Designing a minibinder against a cullin domain

A leucine, the first of three in a row at the end of a helix, sits in the middle of this site, with lysines all around. Our target is a eukaryotic cullin family profile domain-containing protein, and our binder is a 92-residue helical minibinder.

The target sequence: MDEEKDKDMVSSLLEFKASLDSILEESFSKNEAFCNTIKDSFEHLINLRQNRPAELIAKFLDEKLRDGNKGTSEEELEGTLDKVLVLFKFIQGKDVFEAFYKKDLAKRLLLGKSASIDAEKSMISKLKTECGS

The starting binder: EERIAGGRAIERIELLIELLEDFDDDLAEIILEVLLYDDDPDDDDYDDDERAFFRYLRRAAEVARRAHMKGPKARRALIAALKKALKALKKK

Co-folded model of the target and the binder:
């Protein structure tokens, strides 16, 4: 429905997270209480819509992994996968993300729509490490 | 066909087999649902070889559905179909 708007929302979350990390490292890296407060605040913010972020992050990842993303280098794509994994660590709806991811992965592979088989293997490995399965 | 130029199709089929061998039966069920109920294969973006590959797998999925295959049986049927397709592609 509002996929383009929702896609922009995930990109905005990634930029916001990067900005917070930069502030924490430059200004407040030695204050654990402040760093923990920022992390808790980000986790609260990203989960305000319950499982919607999990769905949106999975859709964002699918769009980046599809062959329509042809202007992206392997290195840029890998960086995007790492950023998505960071968001995955903060979301509450990890099982919702996995359900969408598995379906989208199956469709990309069955329909020949994957941008990079190496990137697919990389993301699978990253998720296995985080989830143990 | 050789124009699928083996590399992309072979790598894709090999990954599908690896995923089915390494993951539980949930992935096999998801693949069957996509094959039986997703109409994306009629997209004009696909060449004839991509359509033939999808239709081949759909036929395998229909056999599994008619036989009420679930879990390990469905996974083995899909792996067998994928390995047969892989063998045909490598033969060229």
């Amino acid at each position: 429905m509002d996929e383009e708007k929702d896609k922009d929302m995930v990109s905005s979350l990634l930029e916001f997270k990067a900005s917070l990390d930069s502030i924490l490292e430059e200004s407040f890296s030695k204050n654990e209480a402040f760093c923990n407060t920022i992390k808790d605040s980000f986790e609260h913010l990203i989960n305000l819509r319950q499982n919607r972020p999990a769905e949106l992050i999975a859709k964002f990842l699918d769009e980046k992994l599809r062959d329509g993303n042809k202007g992206t280098s392997e290195e840029e794509l890998e960086g995007t996968l790492d950023k998505v994994l960071v968001l995955f660590k903060f979301i509450q709806g990890k099982d919702v993300f996995e359900a969408f991811y598995k379906k989208d992965l199956a469709k990309r592979l069955l329909l020949g729509k994957s941008a990079s088989i190496d990137a697919e293997k990389s993301m699978i490995s990253k998720l296995k490490t985080e989830c143990g399965s | 066909e050789e124009r699928i130029a083996g590399g992309r199709a072979i790598e894709r089929i090999e990954l599908l087999i690896e995923l089915l061998e390494d993951f539980d039966d949930d992935l096999a069920e998801i693949i069957l649902e996509v094959l039986l109920y997703d109409d994306d294969p009629d997209d004009d973006d696909y060449d004839d070889d991509e359509r033939a590959f999808f239709r081949y797998l759909r036929r395998a999925a229909e056999v599994a559905r008619r036989a009420h295959m679930k879990g390990p049986k469905a996974r083995r049927a899909l792996i067998a179909a994928l390995k047969k397709a892989l063998k045909a592609l490598k033969k060229k």

That leucine is L109, followed by L110 and L111. Residues numbered above 100 are the target's; lower numbers, and all swaps, are the binder's. At the outset, binder helix 1 lies across L109, I117 and I124, helix 2 runs from K102 to L110, and the loop after it reaches L111.

Nothing here is measured in a lab: structures and effects alike are computed predictions. Each trial modifies the best design so far, which we call the template.

Trial 1. We begin with L16I and I30V. L16 rests on L109, and I30 on K102 and K103. The variant underperforms in silico, with no reliable bound structure. Both swaps are conservative, and without a pose we cannot say what is disturbed.

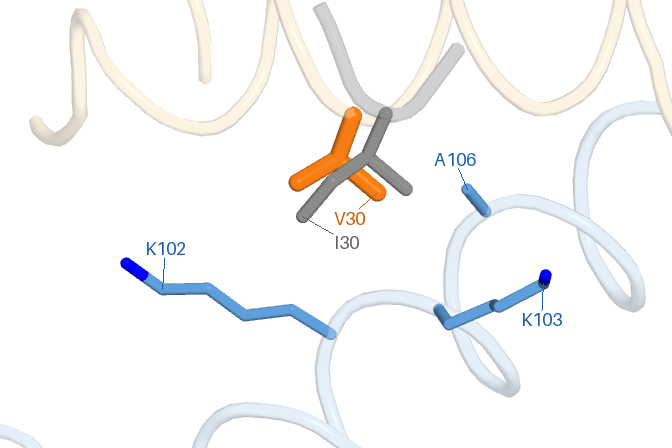
I30V beside target K102, K103 and A106, with the old side chain gray, the new one orange and target residues blue, as in all close-ups. Here and below, any dashes link polar atoms that lie close in one sampled model; the text follows the consensus of the predictions, so the two can differ.

Trial 2. Next come Y37E and D38V. Y37 has no stable contact, while D38, in the loop, forms a salt bridge with K107. The predicted effect is positive, so this becomes the template. E37 pairs with K103, V38 meets L111, and D26 gains a bridge to K102. Matching acid to lysine and a nonpolar group to leucine may outweigh the lost bridge.

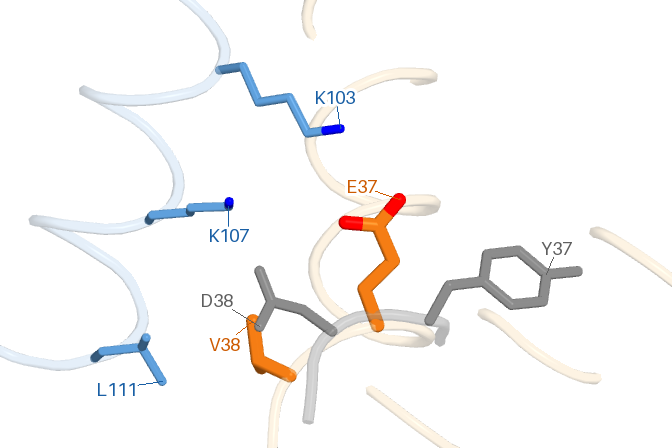
D38V and Y37E with target K103, K107 and L111.

Trial 3. Now consider L15A, E33L, E37L and Y46T. L15 lies against L109, K121 and I124, and E37 bridges to K103; E33 grazes K103, and Y46 grazes L110 and L111. This design is predicted to bind far worse, and no dependable pose emerges. Shrinking a central hydrophobic residue and removing acids near a lysine could both contribute.

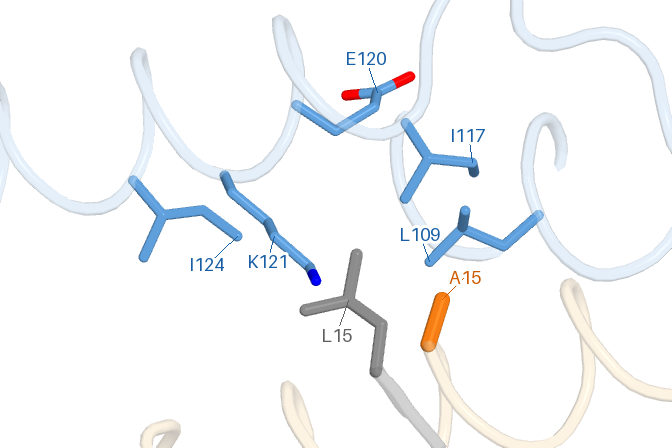
L15A with target L109, I117, E120, K121 and I124.

Trial 4. Here we make E11V, L16F, V38Y and D42E. E11 brushes I117, L16 contacts L109, V38 contacts L111, and D42 has no regular partner. The predicted effect is strongly negative. The complex cannot be modelled with confidence, so crowding by the new rings is only a guess.

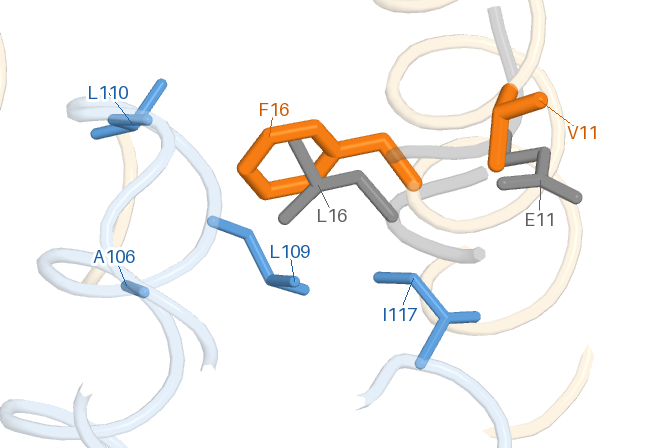
L16F and E11V with target A106, L109, L110 and I117.

Trial 5. L15A appears with F23L, L27T and F54V. L15 covers L109, K121 and I124; F23 and L27 lean on K102, and F54 skims L110. In silico the variant underperforms badly, without a trustworthy pose. Every swap shrinks a side chain, probably leaving too little nonpolar surface to hold the target.

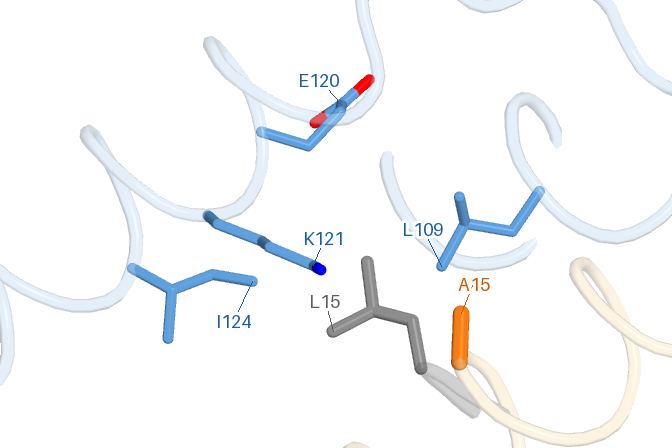
L15A, laid onto the earlier design's pose, with target L109, E120, K121 and I124.

Trial 6. This is a single swap, L27Y, where helix 2 leans on K102. It outperforms the template in silico and is carried forward. Tyrosine keeps that contact and adds a hydrogen bond to the K102 backbone, although the D26 bridge goes. A ring with a polar tip plausibly suits both the lysine's carbon chain and its backbone.

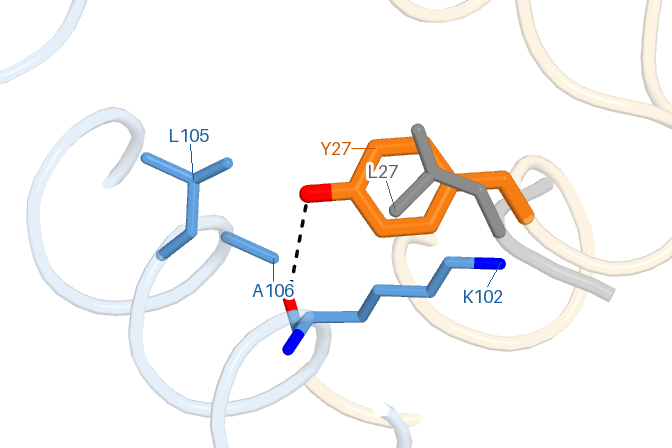
L27Y with target K102, L105 and A106.

Trial 7. We try L15F, L16F, E50D and F54I. Both leucines touch L109, with L15 also on K121 and I124; F54 rests on L111, and E50 makes no lasting contact. The design is predicted to bind worse. F15 extends to I117 and E120, and F16 to A106 and L110, but I54 only grazes the target and I31 loses L110. The ring at 16 may displace its neighbours.

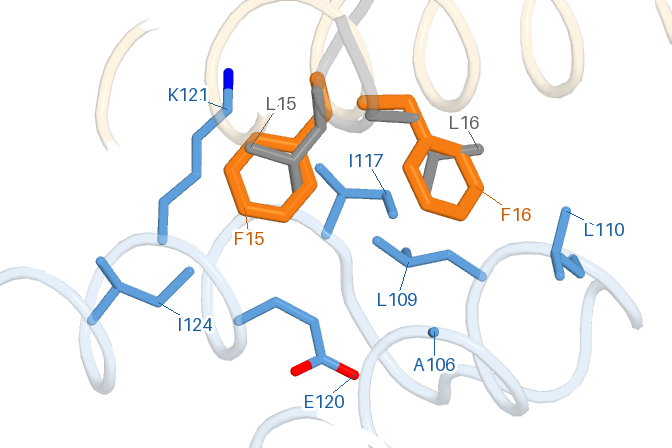
L15F and L16F with target A106, L109, L110, I117, E120, K121 and I124.

Trial 8. The swaps are L15F, F23N, I30V and D39P. L15 sits on L109, K121 and I124, F23 on K102, and I30 on K103; D39 has no steady partner. The predicted effect is positive, and all four enter the template. F15 again adds I117 and E120, N23 hydrogen-bonds to K128, and V30 touches both K102 and K103, while Y27 loses its backbone bond. Broader coverage by F15 may help, though L15F and I30V have each appeared in a losing combination.

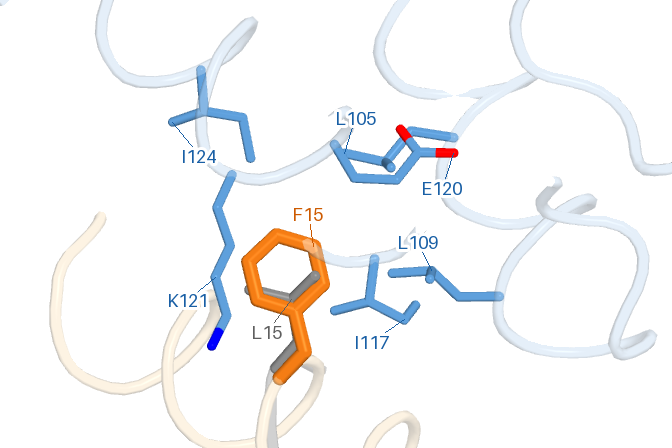
L15F with target L105, L109, I117, E120, K121 and I124.

Trial 9. Take E18V, L19W, V34M and Y46F. E18 skims K121, L19 contacts L105 and I124, V34 nestles against A106, K107 and L110, and Y46 meets L111. The variant underperforms by a wide margin in silico, and its placement is uncertain. Positions 19 and 34 may lack room for larger side chains.

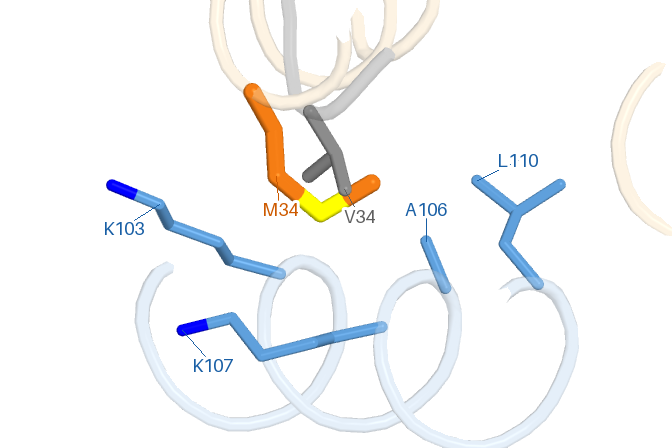
V34M with target K103, A106, K107 and L110.

Trial 10. We combine L16I, E21Q, N23E and D43L. L16 touches L109 and N23 bonds to K128; the others have no stable contact. Predicted binding is about unchanged, and the template stays. I16 keeps L109. E23 loses K128, but D22 forms a salt bridge to it, perhaps compensating.

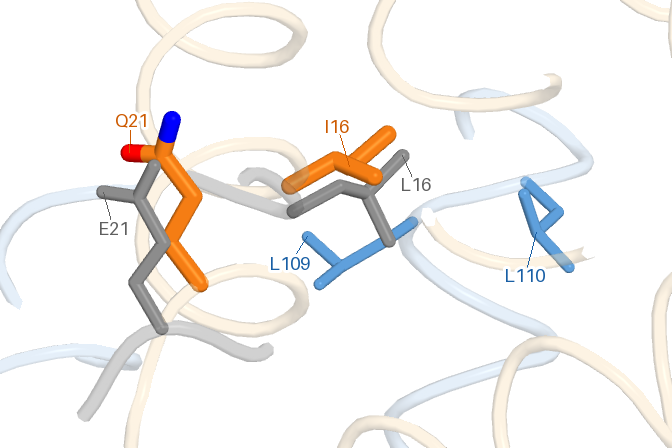
L16I and E21Q with target L109 and L110.

Trial 11. Now we have E11V, E18L, E37D and F54V. E11 lies on I117, near the like-charged D118; E18 brushes K121, E37 bridges to K103, and F54 rests on L111. The predicted effect is strongly negative. V11 keeps I117, but L18 has no partner, D37 loses the bridge and V54 loses L111. Those losses may outweigh any relief from charge repulsion.

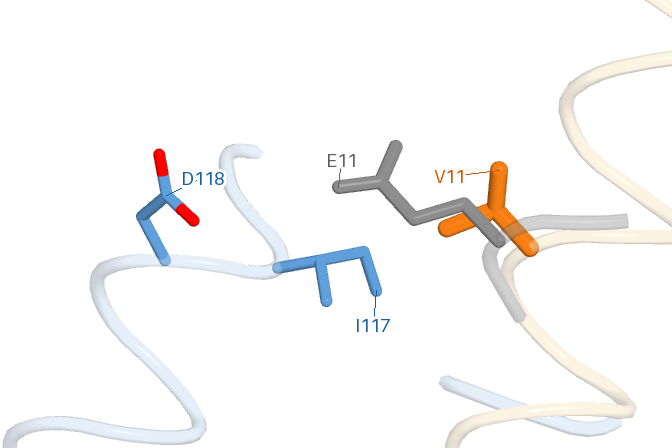
E11V with target I117 and D118.

Trial 12. This set is E1S, L16I, I31F and G71P. L16 contacts L109 and I31 contacts L110, while E1 and G71 have no steady target contact. The design is predicted to bind better and becomes the template. I16 holds L109, and F31 spans A106 and L110. The loop gains contacts with L111 and K113, though E37 loses its bridge. The ring may fill space above the small A106, but its contribution is not isolated.

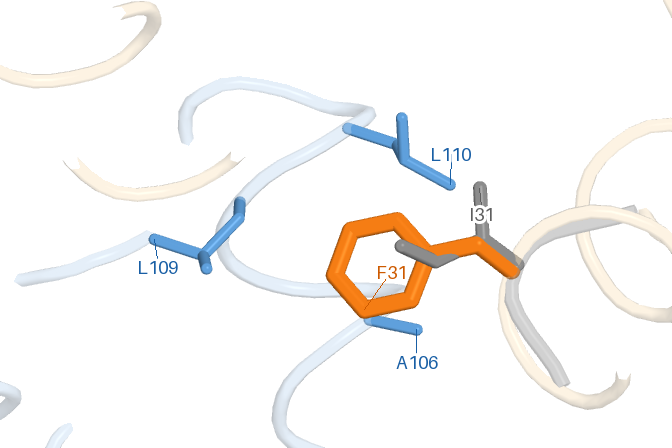
I31F with target A106, L109 and L110.

Trial 13. We turn to E11Q, I16L, E37D and E50W. E11 touches I117 near D118, I16 touches L109, E37 is now unpaired, and E50 skims L111 and G112. In silico this underperforms heavily. Yet Q11 hydrogen-bonds to D118, L16 adds L110, and W50 bonds to the L111 backbone. R12 loses its hydrogen bond to the L109 backbone, and V34 and V38 each lose a contact, so the gains may come at the cost of the central fit.

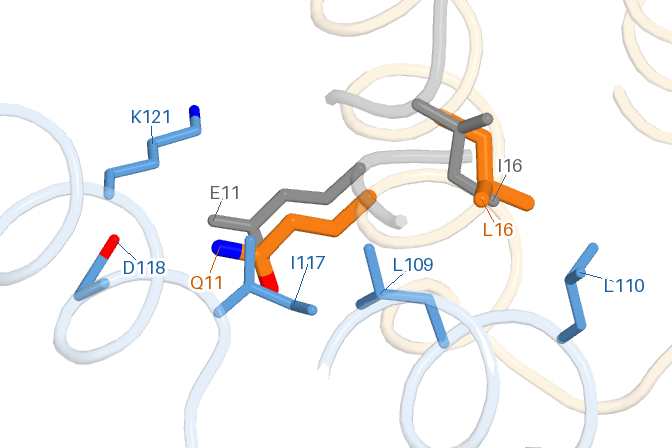
E11Q and I16L with target L109, L110, I117, D118 and K121.

Trial 14. Consider N23W, Y27I, D45Q and F54L. N23 now lacks a steady partner, Y27 covers K102 and L105, the D45 backbone bonds to K113, and F54 covers L110 and L111. The predicted effect is neutral, so we keep the template. W23 reaches K102 and I124, possibly offsetting the reduced contacts of I27, Q45 and L54.

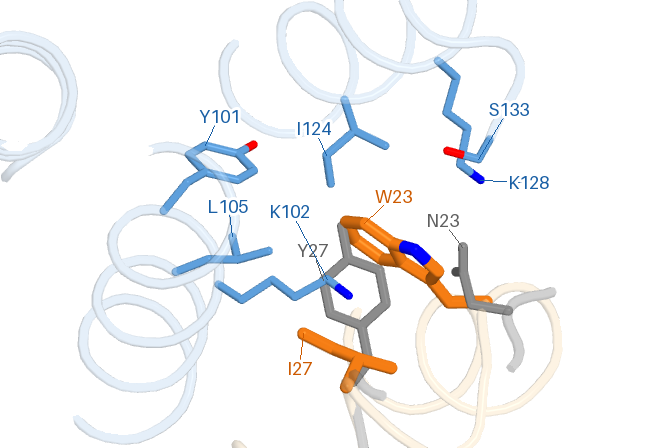
N23W and Y27I with target Y101, K102, L105, I124 and K128.

Trial 15. The swaps here are R12M, I16Y, V30N and F31Y. R12 hydrogen-bonds to the L109 backbone and lies along G112 and I117. I16 touches L109, V30 touches K102 and K103, and F31 touches A106 and L110. The variant is predicted to bind much worse. M12 still packs but cannot make that bond, N30 only grazes K102, and Y31 loses A106 as Y16 spreads onto A106 and L110. Losing the bond and burying polar groups are both plausible costs.

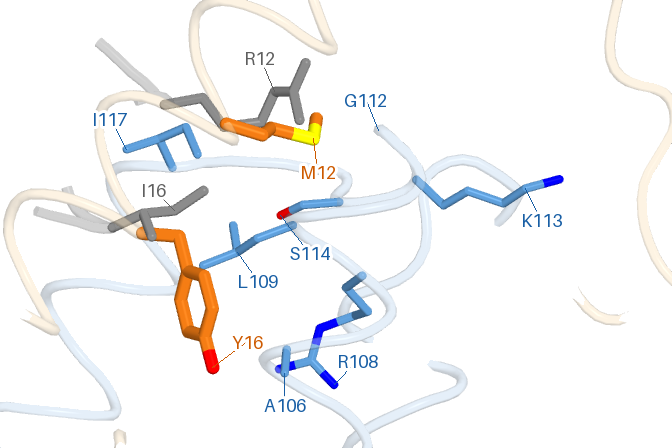
R12M and I16Y with target A106, L109, L110, G112 and I117.

Trial 16. We try F15L, V30I, F31M and F54L. F15 spans L109, I117, E120, K121 and I124; V30 meets K102 and K103; F31 and F54 share L110, and reach A106 and L111 respectively. The variant roughly ties in silico and is not kept. I30 holds both lysines, while L15, M31 and L54 cover less. Medium-sized hydrophobic residues seem adequate, perhaps helped by a new R12 bond to the L110 backbone.

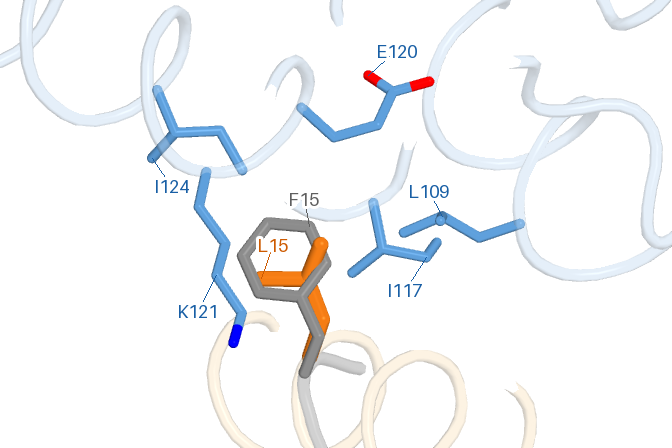
F15L with target L109, I117, E120, K121 and I124.

Trial 17. K91A changes a helix 4 residue with no stable target contact. Predicted binding holds level, and the template stands. Alanine makes no contact either, consistent with a position outside the interface.

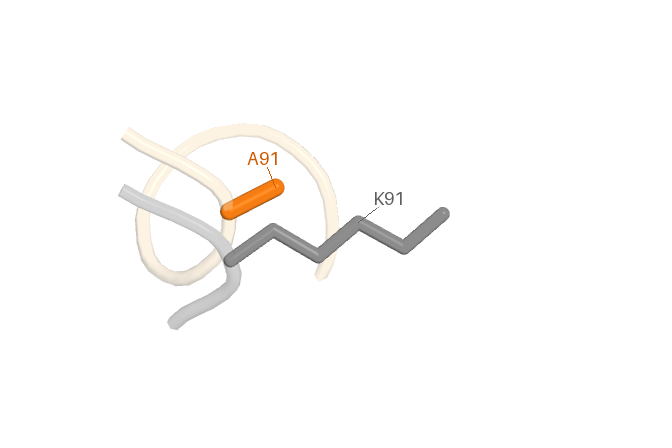
K91A, with no target residue close enough to be drawn.

Trial 18. Here are D22W, F31W, V38W and L57V. D22 brushes K128, F31 lies on A106 and L110, V38 on K107, and L57 skims L110. The predicted effect is sharply negative. W31 adds L109 and W38 shifts to L111, while W22 and V57 have no steady contact. P41 and D45 lose their hold, suggesting that the extra bulk dislodges the loop.

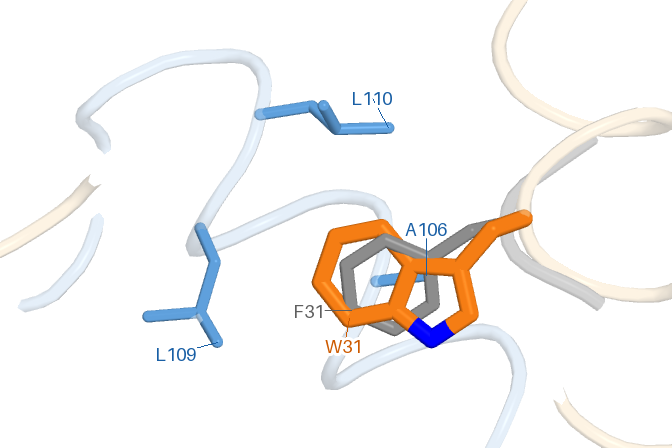
F31W with target A106, L109 and L110.

The best design comes from trial 12. It carries E1S, L15F, L16I, F23N, L27Y, I30V, I31F, Y37E, D38V, D39P and G71P, has a confidently modelled interface, and is predicted to bind far better than the start.

Its sequence: SERIAGGRAIERIEFIIELLEDNDDDYAEVFLEVLLEVPDPDDDDYDDDERAFFRYLRRAAEVARRAHMKPPKARRALIAALKKALKALKKK

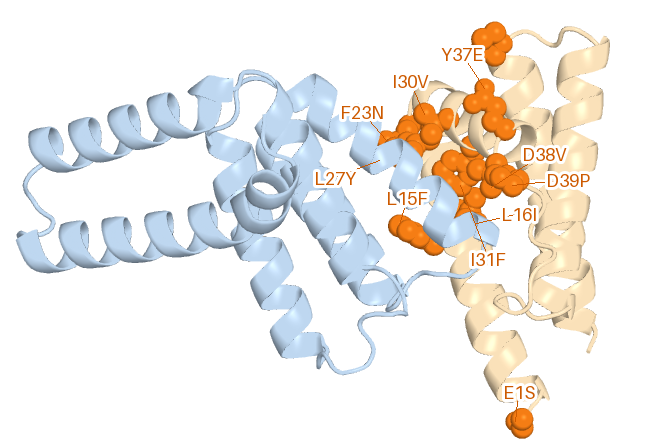
The whole final complex, target pale blue and binder pale orange, with side chains that differ from the start as orange spheres.

So what does this target want? The predictions favor a fitted hydrophobic cover over L109, L110 and L111: phenylalanine or leucine at 15, isoleucine or leucine at 16, phenylalanine or a medium-sized nonpolar residue at 31 and 54, and valine at 34. They favor keeping R12, which bonds to the target backbone, L19 against I124, and the loop that reaches L111 and K113. Along K102 and K103, they favor tyrosine at 27, the only gain traced to a single swap, with valine or isoleucine at 30 and acids nearby, at 26, 33 and 37.

The swaps to avoid are known only from combinations: alanine at 15, valine at 54, aspartate at 37, rings at 16 or 38, and tryptophan at 19 or 31. Added contacts alone do not ensure better predicted binding, particularly when established ones are lost.